# Nanobody design against a Sphingobacteriales response regulatory domain

The target was a response regulatory domain-containing protein from Sphingobacteriales.

Target sequence: MRNKVLVIEDEPIIGEMMCILLEMEGYKVVSLSDTAWARRKLEANDIALVMLDLNLGGENGQSMCSYIKQQPDFKDIPVILVSGSTDLEKIAADCGADDYLAKPFDLKDFVSKVNKWTGAGAAA

Starting nanobody, numbered sequentially along the chain: EVQLVESGGGLVQAGGSLGLSCSASGLTESPLAMGWYRQAPGKQREFVARIFFENITNYADTVKGRFTISRDNAKNTVYLQMNSLKPEDTAVYYCSSFSFDAREYWGQGTLVTVSS

The two are predicted to dock like this:
Amino acid sequence: MRNKVLVIEDEPIIGEMMCILLEMEGYKVVSLSDTAWARRKLEANDIALVMLDLNLGGENGQSMCSYIKQQPDFKDIPVILVSGSTDLEKIAADCGADDYLAKPFDLKDFVSKVNKWTGAGAAA
Amino acid sequence: EVQLVESGGGLVQAGGSLGLSCSASGLTESPLAMGWYRQAPGKQREFVARIFFENITNYADTVKGRFTISRDNAKNTVYLQMNSLKPEDTAVYYCSSFSFDAREYWGQGTLVTVSS
Repeated sequence: MRNKVLVIEDEPIIGEMMCILLEMEGYKVVSLSDTAWARRKLEANDIALVMLDLNLGGENGQSMCSYIKQQPDFKDIPVILVSGSTDLEKIAADCGADDYLAKPFDLKDFVSKVNKWTGAGAAA
Repeated sequence: EVQLVESGGGLVQAGGSLGLSCSASGLTESPLAMGWYRQAPGKQREFVARIFFENITNYADTVKGRFTISRDNAKNTVYLQMNSLKPEDTAVYYCSSFSFDAREYWGQGTLVTVSS
């Protein structure tokens, strides 16, 4: 079972929390604070899931999601958008994201979504 | 309106102990994290300790084993127990609160002076 999760989050404190939660659940985390290295990380790692913050310090995470879903090599990797936007469901649909997680979220919702798309919950 | 109020600062002898507290009011939801930073005269503010929900903690290397962060979930209050204090711990200590929408709130600070 693949267990690497790519986290793209520009806010260090939120990224720190997401990494801790994922590691507690047995995942390995590849972290980025922006999209500049995203293609290289996707190419170099067997990524099971992308968790992508919509607002990346002036960048639009929607564009990164669209990019991933348009690439033959990456389009099948699940992408979860994370945001406090009231339009999150529409934005996820527009860019082809597989799921979304609205801020604020609790620990159980975070873990449930991650396990759903990595297949871990199905094995239990 | 969000307000963070630190208390417990003062003068203490090297090797001594001091407890700080920070009460948060006006929060519309529980914060993702609360924490402590400090700023010594002429220096940059530096991270000291942070506590996330579910009592997950993180500490600066310079304070590990000497300082303990904790919180009272019912009161939105965070504490910093400082033991084995050294003169280099002298600083203004600031409480911070960090929300899921990336808003950061700061207290006014409380002065801790450690004399040799």

Nothing was tested at the bench, so all structures and binding effects below are model predictions.

## Step 1: I56E

The CDR2 mutation I56E was predicted to bind more weakly and was dropped. I56 had rested against target I20 and M24, whereas the variant could not be placed reliably. A carboxylate probably suited this hydrophobic helix surface poorly.

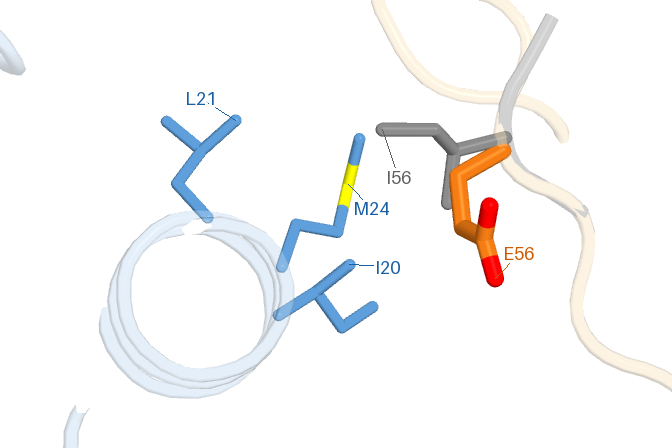
I56E overlaid on the parent's pose near target I20, L21 and M24, with the old side chain gray, the new one orange and target residues blue. The close-ups each come from a single predicted structure, whose polar contacts are dashed; the text goes by what most predictions agree on, which may be fewer bonds.

## Step 2: S30A

S30A in CDR1 left the prediction essentially unchanged, and the parent stayed. Neither serine nor alanine touched the target consistently, so the hydroxyl appeared dispensable.

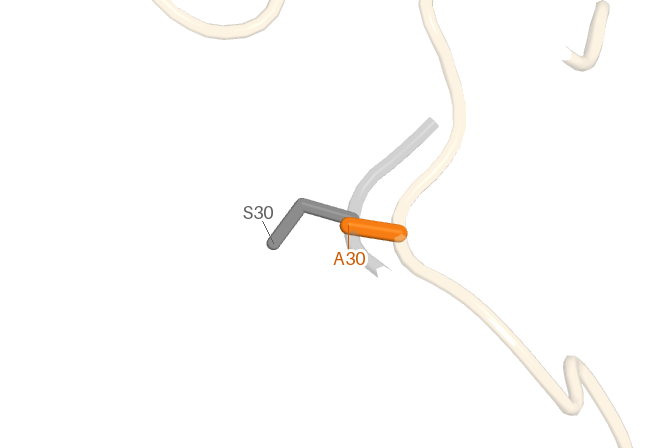
S30A, with no target residue close enough to draw.

## Step 3: E29M/F52M

E29M/F52M came out behind in the prediction and was discarded. In CDR1, E29 had only grazed target P104, while F52 in CDR2 had covered target I13, E16 and M17. The variant had no dependable pose. Losing the ring was the likelier cause, though the mutations were not separated.

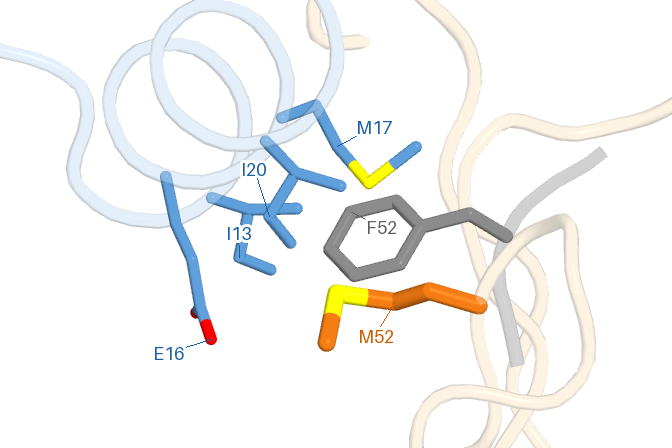
F52M beside target I13, E16, M17 and I20.

## Step 4: L32V

With L32V in CDR1, predicted binding was about level, so leucine stayed. L32 had reached target I13, I14 and M17; the shorter valine kept only M17, and binder F52 lost target I13. A smaller hydrophobic residue seemed sufficient here.

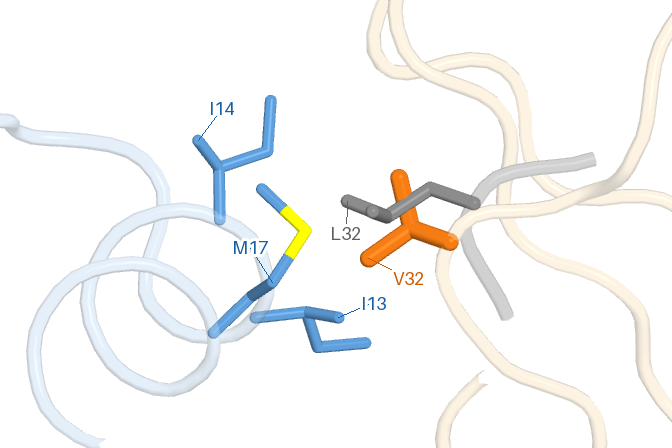
L32V with target I13, I14 and M17.

## Step 5: A102G

A102G in CDR3 was predicted to bind more tightly and became the parent. Alanine had leaned against target E11, while glycine made no persistent contact. Glycine may have let the loop settle more comfortably, but the contacts did not explain the gain.

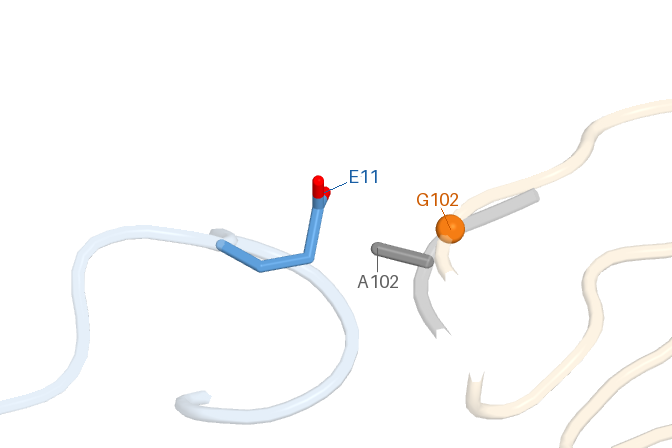
A102G next to target E11.

## Step 6: F52H

F52H fell far behind in the prediction and was dropped. Phenylalanine had lain across target I13, E16 and M17, but histidine gave no trustworthy binding mode. Since histidine is also aromatic, the site seemed to need the size and nonpolar face of a phenyl ring.

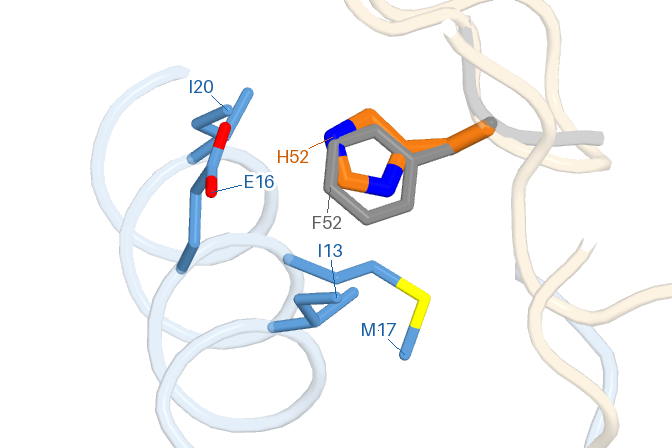
F52H overlaid on the parent's pose near target I13, E16, M17 and I20.

## Step 7: R50F/F52I

The CDR2 pair R50F/F52I was predicted to bind much more weakly and was set aside. R50 had contacted target I13 and formed a salt bridge with target E16, which F52 also touched. The variant could not be positioned with confidence. Losing the charge pair, the ring at 52 or both could have been responsible.

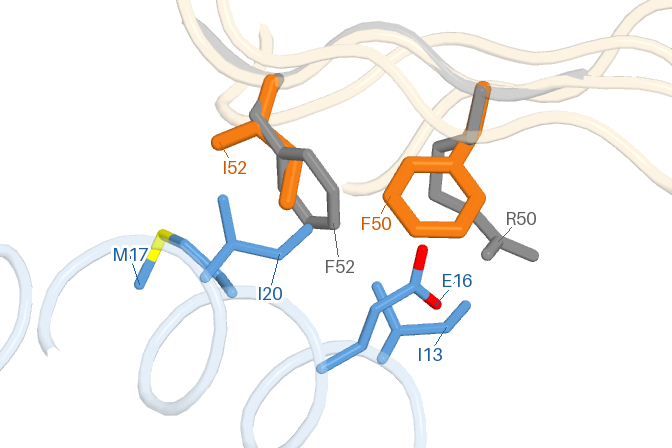
R50F/F52I overlaid on the parent's pose near target I13, E16, M17 and I20.

## Step 8: F53Y/I56Y

F53Y/I56Y in CDR2 came out behind in the prediction, leaving the parent in place. Position 53 moved from target D106 to L107. Y56 kept isoleucine's contacts with target I20, L21 and M24 and added L107, while binder F52 gained target I20. The wider contact did not help, perhaps because the added bulk or hydroxyls fitted this nonpolar patch poorly.

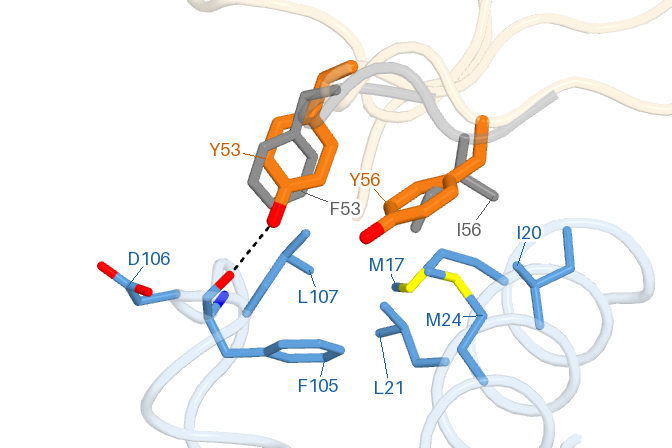
F53Y/I56Y among target I20, L21, M24, D106 and L107.

## Step 9: A33L

A33L in CDR1 was predicted to bind more weakly and was not kept. Alanine had just brushed target I13, and leucine pressed against it. Binder R50 lost I13, F52 traded target I13 and E16 for I20, and F53 gained target L21 and F105. The larger side chain apparently displaced CDR2.

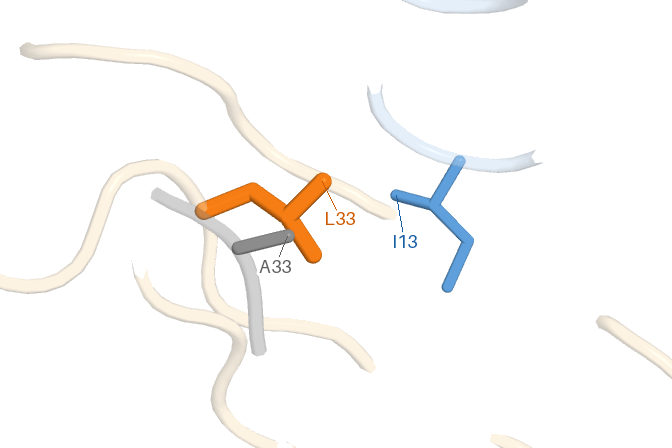
A33L beside target I13.

## Step 10: P31I/F100W

P31I/F100W came out far ahead in the prediction and became the parent. Position 31 in CDR1 had no lasting target contact before or after. In CDR3, W100 met the same target residues as F100: M17, K103, P104 and F105. The larger indole may have filled this space between helix and loop better, or replacing proline may have eased CDR1. Neither mutation was tested alone.

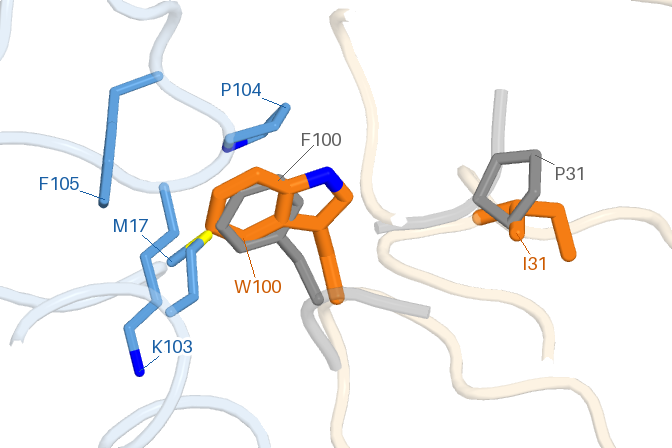
P31I/F100W with target M17, K103, P104 and F105.

## Step 11: L32K/F53M

L32K/F53M was predicted to bind far more weakly and was dropped. L32 had touched target I14 and M17; K32 touched I13 and I14 and formed a salt bridge with target E11. F53 had contacted target M17 and D106, whereas M53 only skimmed D106 and L107. Binder W100 gained target I14, but F98 lost both I14 and E11. The salt bridge apparently could not offset the disturbed packing, including both positions' departure from M17.

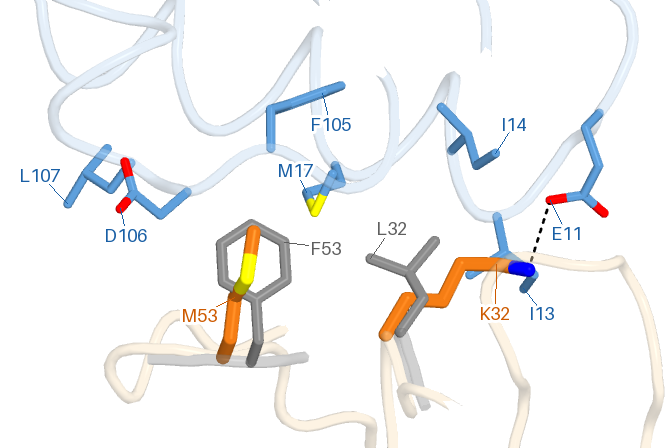
L32K/F53M near target E11, I13, I14, M17, D106 and L107.

## Step 12: E54L/F98N

The prediction put E54L/F98N behind the parent, which stayed. In CDR2, E54 had hydrogen-bonded to the backbone of target L107, against which leucine could only rest. In CDR3, F98 had spanned target E11, I13 and I14, while asparagine kept just I13. Binder L32 gained target I13, but this seemingly did not compensate for the lost bond or ring.

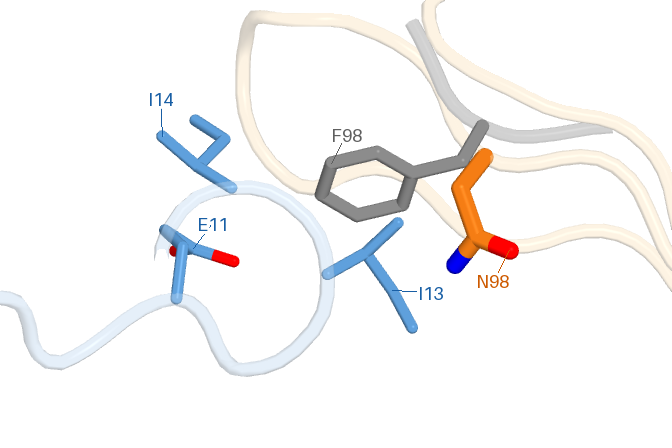
F98N with target E11, I13 and I14.

## Step 13: S99R

S99R in CDR3 was predicted to bind more tightly and was carried forward. Neither residue engaged the target steadily, and binder L32 lost target I14, so the contacts offered no explanation. Longer-range attraction to the acidic target or a change in loop shape was possible.

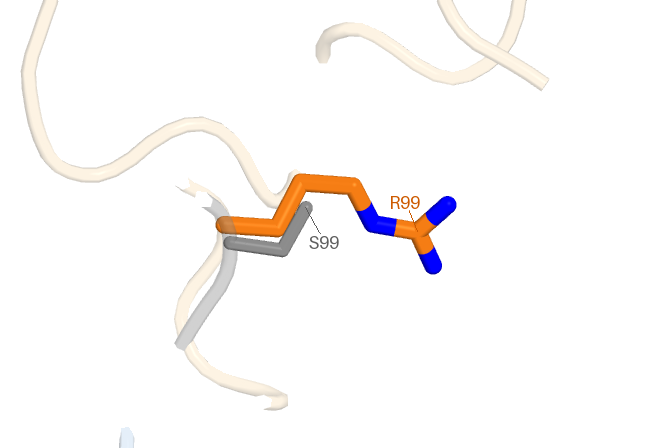
S99R, with no target residue near enough to show.

## Step 14: F98L

F98L came out behind in the prediction and was discarded. Like asparagine earlier, leucine retained target I13 but lost E11 and I14. Binder R50 also lost its packing against target E16. This single mutation suggested that hydrophobicity alone could not replace the ring's reach.

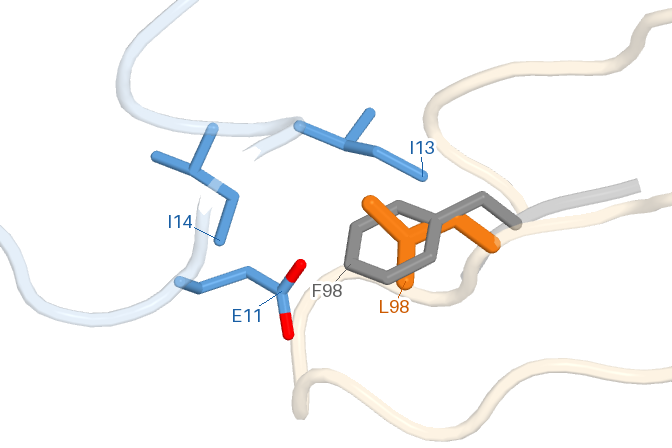
F98L against target E11, I13 and I14.

## Step 15: T57F

T57F in CDR2 made no appreciable difference to the prediction and was not adopted. Threonine and phenylalanine both merely grazed target I20, so the added ring seemed to find little to bury itself against.

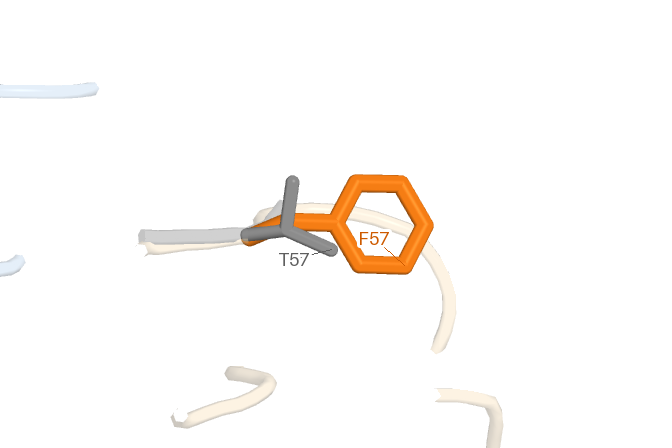
T57F, with no target residue within drawing range.

## Step 16: W100K/G102R

W100K/G102R in CDR3 was predicted to bind much more weakly and was dropped. W100 had nestled against target M17 and K103 through F105, and G102 had lightly touched target E11. No reliable pose emerged for the variant. Removing the indole was a plausible cause, as was crowding at 102; extra positive charge near an acidic surface did not suffice.

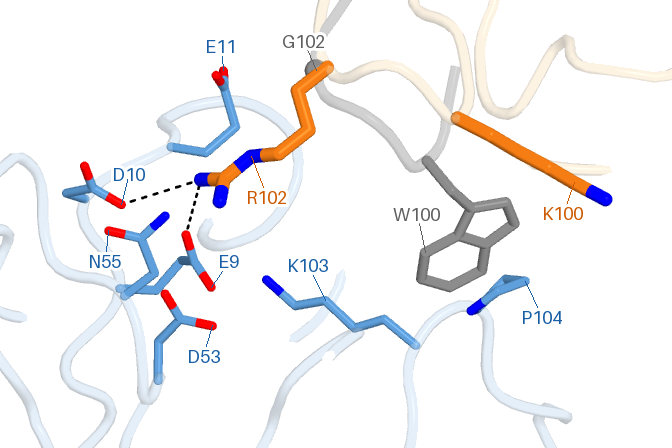
W100K/G102R near target E9, D10, E11, K103 and P104.

## Step 17: F53E/E104S

F53E/E104S finished far behind in the prediction, and the parent was retained. F53 had contacted target M17 and L107, but glutamate kept only L107. Binder position 104 in CDR3 brushed target I13 both before and after. Packing was also lost between binder R50 and target E16, binder N58 and target I20, and binder F98 and target E11. A carboxylate on a hydrophobic patch near target D106 was the likelier problem, although it was not isolated.

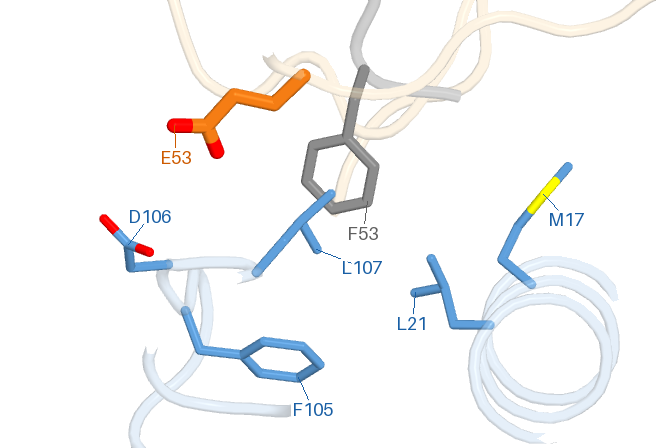
F53E near target M17, L21, F105, D106 and L107.

## The final design

The best design came from step 13 and carried P31I/S99R/F100W/A102G. It was predicted to bind far more tightly than the start, with a confidently modelled interface.

Final sequence: EVQLVESGGGLVQAGGSLGLSCSASGLTESILAMGWYRQAPGKQREFVARIFFENITNYADTVKGRFTISRDNAKNTVYLQMNSLKPEDTAVYYCSSFRWDGREYWGQGTLVTVSS

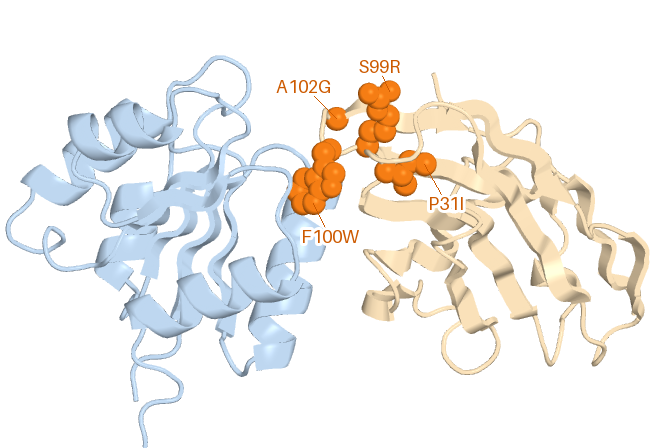
The final complex, with the target pale blue, the nanobody pale orange and side chains differing from the start as orange spheres.

## What this target wants from a binder

The predictions favored large nonpolar side chains over the target's helix face and neighbouring loops. Binder F52 covered target I13, E16 and M17, and F98 covered target E11, I13 and I14; single substitutions supported phenylalanine at both. Binder W100 joined target M17 to the K103–F105 loop, though its gain came together with P31I.

In the binder, F53 lay against target M17 and L107, and I56 against target I20, L21, M24 and L107. Leucine or valine at binder position 32 sufficed to reach M17. The polar anchor was target E16, held by a salt bridge from binder R50 and a hydrogen bond from N58. Binder G102 and R99 were favored for reasons the contacts did not reveal.

The predictions argued against glutamate at binder position 56, extra bulk at 33, and giving up phenylalanine at 52 or 98. On the evidence of paired mutations only, they also disfavored charges at 32, 53 and 100 and removal of R50. Added contacts or a new salt bridge did not pay off when the existing packing was disturbed.